# A minibinder interface with a DUF4258 domain-containing protein

The target is a bacterial DUF4258 domain-containing protein, with the sequence: MNFIISAHAMQRSTERGIPREMIEEILSNPDKIIDDESGEDGQKVYQSLFTFSNEKTYLVQVFVNVSSEPLVVKTTYRTSKLNKYYES

The starting design is a 94-residue minibinder: MSLEEIARAAIQDIADLMGERHRGFVLAYGAAIFAGLTSIEKFYEDLSKLYYATLGLILRDEKDERAAKRLRRGLLSIVARYFEKLIELARAMQ

Folding the sequences together gives this model.
Amino acid sequence: MNFIISAHAMQRSTERGIPREMIEEILSNPDKIIDDESGEDGQKVYQSLFTFSNEKTYLVQVFVNVSSEPLVVKTTYRTSKLNKYYES
Amino acid sequence: MSLEEIARAAIQDIADLMGERHRGFVLAYGAAIFAGLTSIEKFYEDLSKLYYATLGLILRDEKDERAAKRLRRGLLSIVARYFEKLIELARAMQ
Repeated sequence: MNFIISAHAMQRSTERGIPREMIEEILSNPDKIIDDESGEDGQKVYQSLFTFSNEKTYLVQVFVNVSSEPLVVKTTYRTSKLNKYYES
Repeated sequence: MSLEEIARAAIQDIADLMGERHRGFVLAYGAAIFAGLTSIEKFYEDLSKLYYATLGLILRDEKDERAAKRLRRGLLSIVARYFEKLIELARAMQ
């Protein structure tokens, strides 16, 4: 999956425990794709579950502008609030 | 915990994930990759190499898509945990 991400956004993502390799996997094989809450056309959130160093499962989210070619990854985020993911 | 000890732990965790079929390869290739480990930057490069080599084995050998997905996610979870640990180590050295 080809995508663009700024050096700053990539650095921040890696610091959050979301390396480029993980972004590649999520964009290629997402568990779920939802619309970004902004409501803007082409803004999507790619989602997958991962288990991290404390054996806790997190939802990893990749915020993407899919109107561009290649895709533009805006930011990444991980959260332990899994109940909203399963109920959406 | 030294970089060498962290590398050994990462190799072991990936070998355990990949099971008996690929354990020997992961242990041997991982040992060879990390043999010249001297810095945190080198560790990132080396762990990325081990990741892509192991991913290649999954893509080649695991035909059940659900099982392959589980292995790819397990592998990424392991790699991400060690990248996070390297970030913590780097910050502690500042």

The site on the target includes the helical acidic residues E15, E21, E24 and E25, the strand residue D31, and nonpolar surface from P19, M22, F50 and F52. The binder meets it with helix 3, which lies by target E21 and E24, and helix 4, which runs from target D31 to E15. Every structure and outcome here is a computed prediction, not a laboratory measurement. Each candidate is made from the current lead, initially the starting design, and its swaps carry forward only if it ranks higher.

## Helix 4 at target E25, F50 and E15

With R to E at position 72, predicted binding strength seems far lower than for the current lead. Binder R72 lies against target E25 and forms a salt bridge with it. The candidate cannot be placed reliably, but an acid facing an acid would plausibly turn attraction into repulsion.

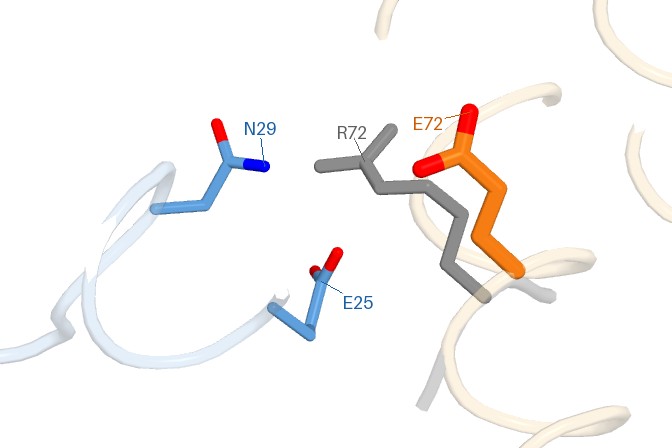
R to E at position 72, with the old side chain in gray, the new one in orange, and target E25 and N29 in blue. Dashes in these pictures mark polar contacts in a single prediction; the description keeps to bonds found in a majority of the models.

The candidate with L to F at position 76 is predicted to underperform the lead by a wide margin. Binder L76 sits among target E21, M22, E25 and F50. No dependable arrangement emerges with phenylalanine, whose rigid ring may be too large for that space.

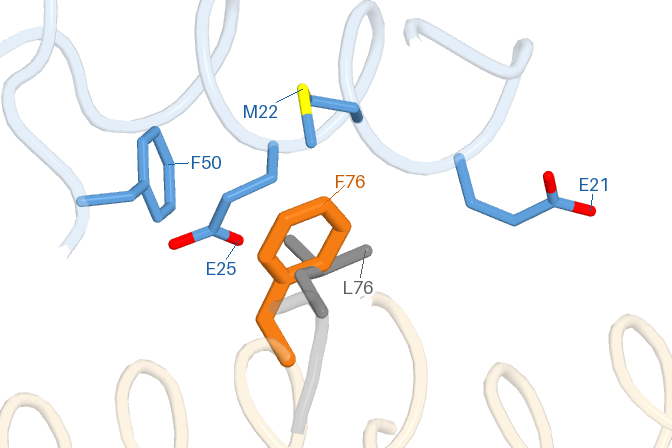
L to F at position 76, with target E21, M22, E25 and F50.

Set against the lead, L to P at position 76 is computed to be far worse. The binding geometry becomes uncertain. Proline lacks the amide hydrogen that a helix needs, so it probably distorts helix 4 as well as giving up the leucine's packing.

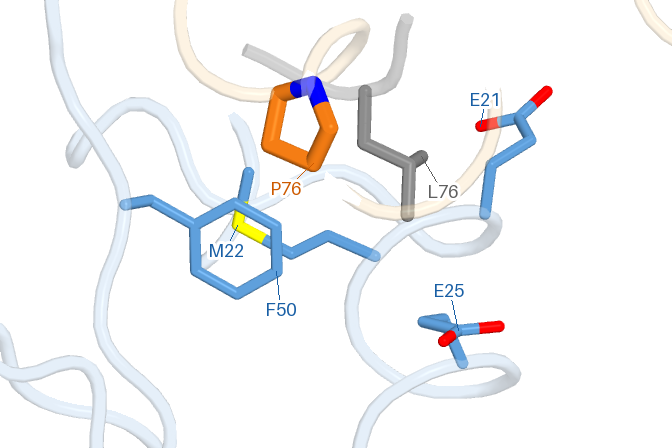
L to P at position 76, laid onto the earlier design's pose, with target E21, M22, E25 and F50.

If R to K at position 72 and R to E at position 91 are tested together, they are expected to come out behind the lead. The two arginines pair with target E25 and E15 respectively, and the new contacts are unresolved. Lysine keeps the charge with less reach, while glutamate may repel E15, but neither swap can be blamed alone.

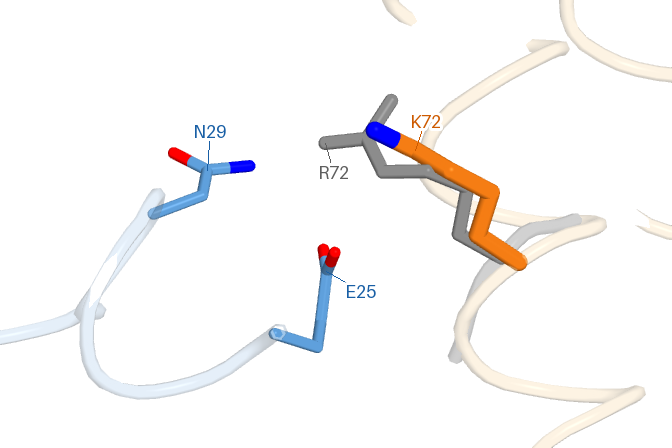
R to K at position 72, with target E25 and N29.

## Helices 3 and 4 around target E21 and P19

In terms of predicted binding, Y to K at position 52 is a step backward. On helix 3, binder Y52 rests on target E21 and hydrogen-bonds to E24. Lysine finds no lasting partner despite its complementary charge, and binder R73 also loses its hydrogen bond to target S48.

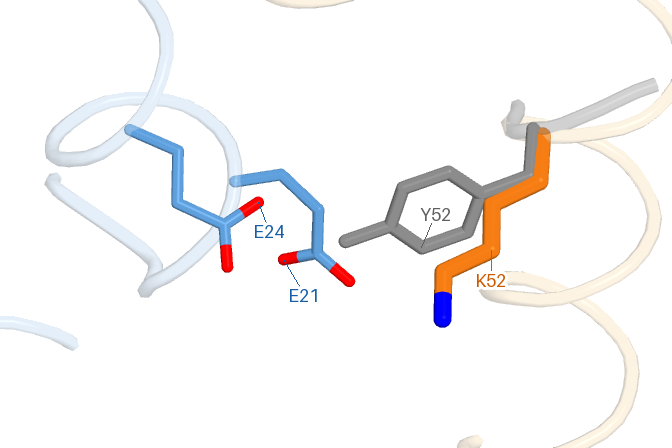
Y to K at position 52, with target E21 and E24.

Modelling suggests that, with L to A at position 76 and S to T at position 77, the binder retains about the same affinity. Of the leucine's partners, alanine keeps only target E25. Threonine trades the serine's hydrogen bond to the target T51 backbone for packing against F52. That gain may offset the loss, though the swaps are not separated, and neither is kept.

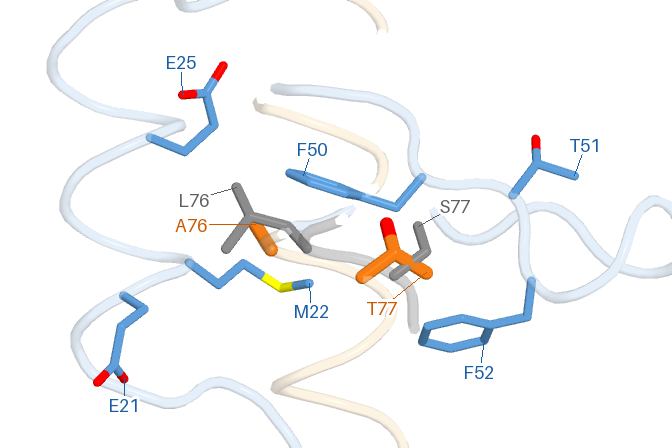
L to A at position 76 and S to T at position 77, with target E21, M22, E25, F50, T51 and F52.

Computed binding for Y to F at position 52 seems weaker than for the lead. The swap removes only the hydroxyl that bonds to target E24. The resulting complex is uncertain, but the outcome suggests that the ring alone is insufficient.

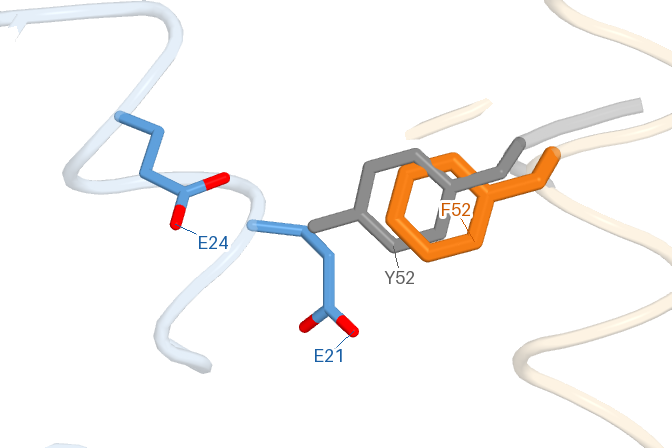
Y to F at position 52, with target E21 and E24.

The swap of A to G at position 80 underperforms the lead in the predictions. Binder A80, on helix 4, sets its methyl group against target P19, whereas glycine only grazes G17 and P19. Binder R73 gains a hydrogen bond to the target L49 backbone, but lost packing and a more flexible helix probably outweigh it.

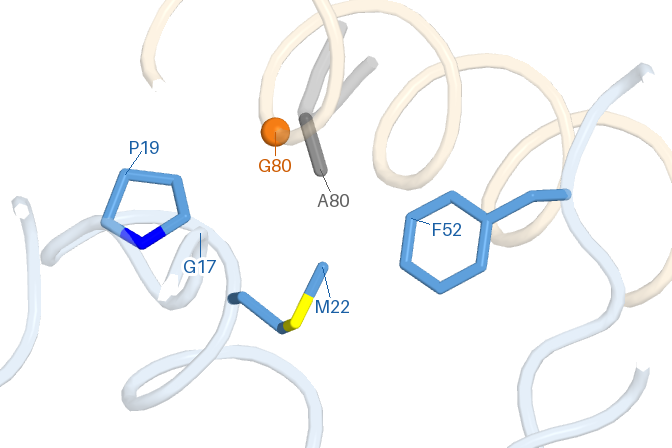
A to G at position 80, with target G17, P19, M22 and F52.

Relative to the lead, A to Y at position 80 is modelled as far worse. The alanine's contact with target P19 gives way to a complex with no trustworthy placement. Taken with the glycine result, this suggests a gap that suits a methyl group and cannot hold a ring.

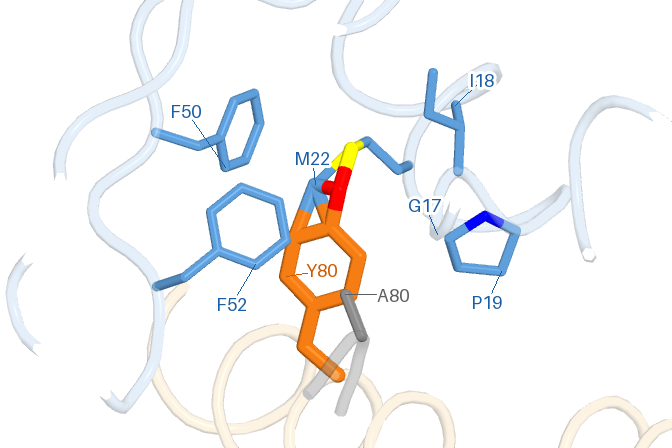
A to Y at position 80, with target G17, I18, P19, M22, F50 and F52.

## The ends of helix 4 and the helix 3 tyrosines

If E to Q at position 84 is tested, it is predicted to come out ahead, and this candidate becomes the current lead. Binder E84 forms a salt bridge with target R78. Glutamine instead lies against G17 and hydrogen-bonds to the E15 backbone, plausibly because its amide can act as a donor. Elsewhere, binder R73 gains a bond to the target L49 backbone and loses its salt bridge with E25, while binder R81 leaves target F52, so the benefit may not be purely local.

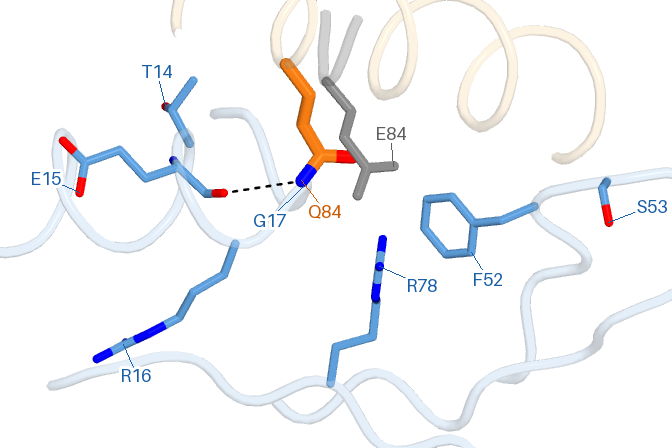
E to Q at position 84, with target T14, E15, R16, G17, F52, S53 and R78.

For modelled binding, Y to H at position 51 with Y to N at position 52 is a step back from the new lead. Histidine preserves the packing against target E21, but asparagine scarcely reaches E21 and loses the bond to E24. Binder R73 regains its salt bridge with target E25. The contacts point toward position 52, though the pair does not isolate it.

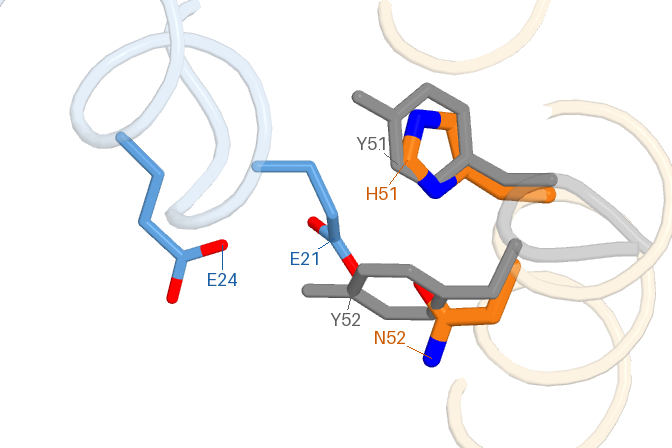
Y to H at position 51 and Y to N at position 52, with target E21 and E24.

Modelling suggests that, upon Q to W at position 84, the binder loses a great deal of affinity. Tryptophan spreads over target E15, R16 and G17 without making the backbone hydrogen bond. Binder R72 stops packing against target E25, and R73 exchanges its bond to L49 for a salt bridge with E25. The bulky ring may be shifting how the helix sits.

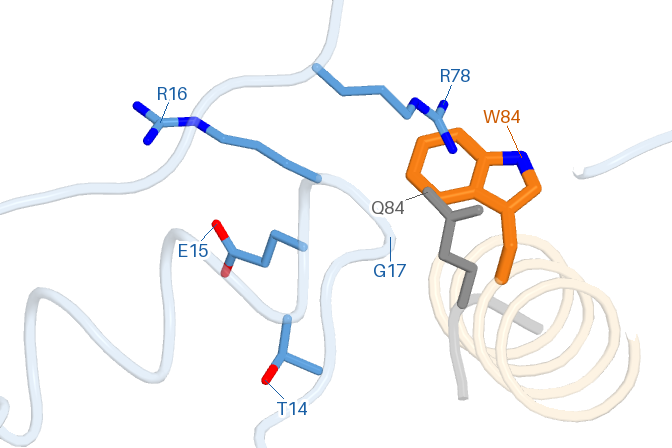
Q to W at position 84, with target T14, E15, R16, G17 and R78.

With R to Q at position 70, predicted binding strength seems level with the lead, which stays unchanged. Neither side chain at this helix 4 position engages the target consistently, which probably explains why the charge matters little.

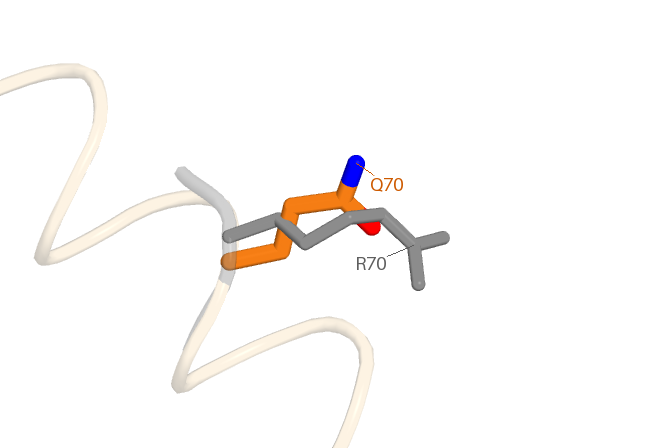
R to Q at position 70, with no target residue near enough to be drawn.

The candidate with Y to F at position 51 is expected to underperform the lead. Both rings rest on target E21. Binder R72 loses its packing against target E25, while R73 regains a salt bridge there and binder R91 adds packing against E15. These shifts do not clearly explain the decline.

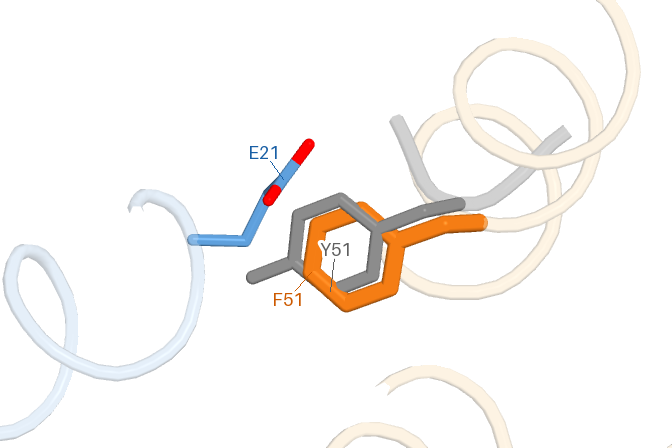
Y to F at position 51, with target E21.

## Along the length of helix 4

Against the lead, L to V at position 76 is computed to be better, and it is carried forward alongside Q84. Valine keeps contact with target E21, M22 and F50 but no longer reaches E25. Binder R72 gains a hydrogen bond to target N29, and binder S77 loses its bond to the T51 backbone. A compact, branched side chain may let the helix settle more comfortably while preserving the nonpolar contacts.

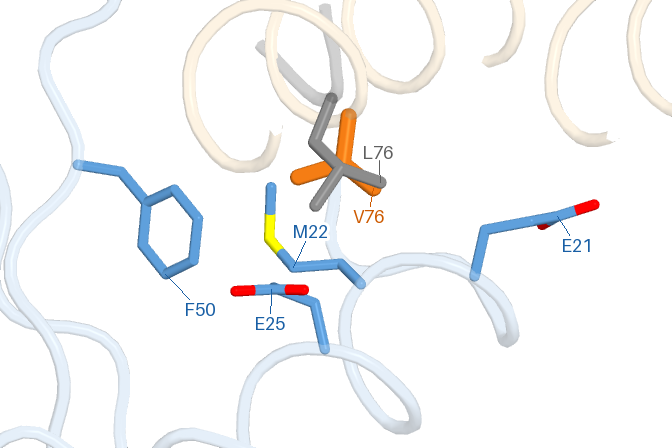
L to V at position 76, with target E21, M22, E25 and F50.

If R to K at position 91 is tested, it is expected to finish level with the lead, so the arginine stays. Lysine gives up the salt bridge with target E15, and the bond from binder R72 to target N29 also disappears. Neither contact appears to contribute much.

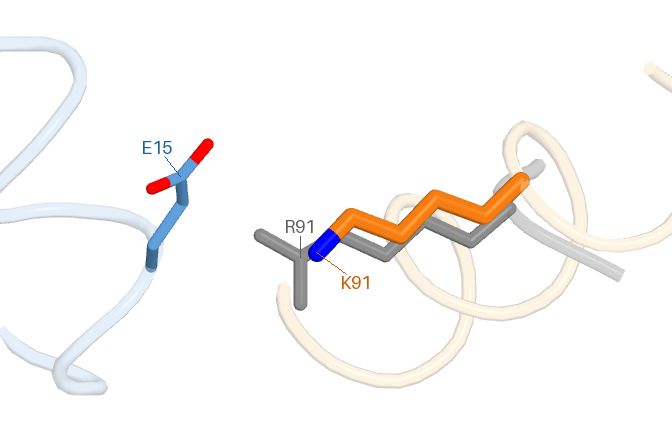
R to K at position 91, with target E15.

In terms of predicted binding, A to R at position 67 with R to E at position 81 is an improvement, and both swaps enter the lead. Position 67 has no stable partner before or after. Binder R81 has none by this stage either, whereas E81 lies against target F52 and S53 and hydrogen-bonds to both the backbone and side chain of S53. An acceptor at this loop is the likelier source of the gain, but neither swap is examined alone.

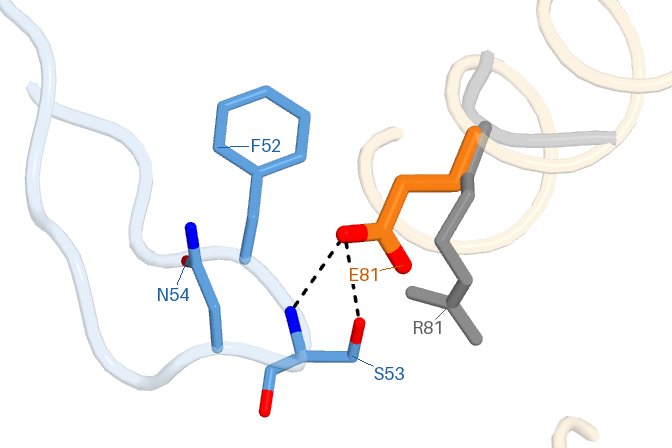
R to E at position 81, with target F52, S53 and N54.

Modelling suggests that, upon Q to E at position 84, the binder roughly retains its affinity, and the lead keeps Q84. Glutamate still touches target G17 and replaces the bond to the E15 backbone with a salt bridge to R78. The earlier advantage of glutamine therefore seems to depend on the surrounding sequence.

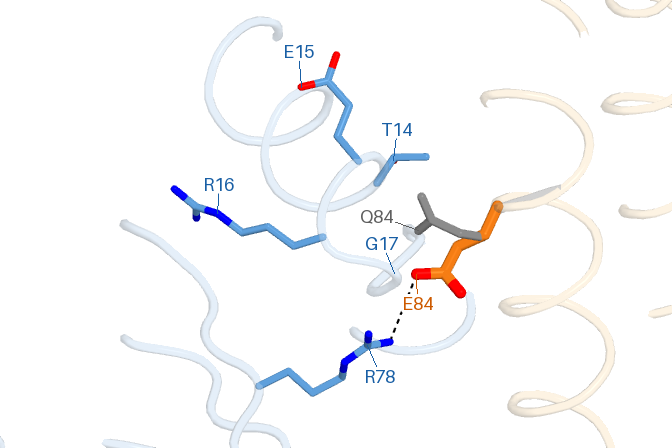
Q to E at position 84, with target T14, E15, R16, G17 and R78.

## The interface as a whole

The best design overall carries A to R at position 67, L to V at position 76, R to E at position 81 and E to Q at position 84. It ranks far above the starting design, and its interface is predicted with confidence.

Its sequence is: MSLEEIARAAIQDIADLMGERHRGFVLAYGAAIFAGLTSIEKFYEDLSKLYYATLGLILRDEKDERRAKRLRRGLVSIVAEYFQKLIELARAMQ

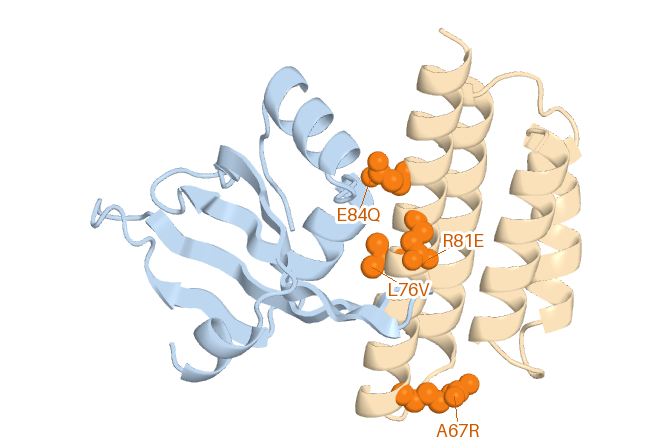
The whole final complex, with the target in pale blue, the binder in pale orange, and side chains that differ from the start as orange spheres.

The predictions favor compact nonpolar side chains at the centre of helix 4: valine at binder position 76 against target M22 and F50, and alanine at 80 against P19. On one side, they favor arginine at 72 facing target E25, accompanied by binder K69 and R73, which pair with D31 but are never varied. On the other, they favor glutamine or glutamate at 84 near target G17, and glutamate at 81 by S53, the latter assessed only together with binder R67. On helix 3, tyrosine is preferred at both 51 and 52, beside target E21 and E24, while helix 4 positions 70 and 91 tolerate glutamine and lysine respectively.

The predictions disfavor aromatic bulk at binder positions 76, 80 and 84, proline at 76, glycine at 80, an acid at 72, and removal of the hydroxyl from Y51 or Y52.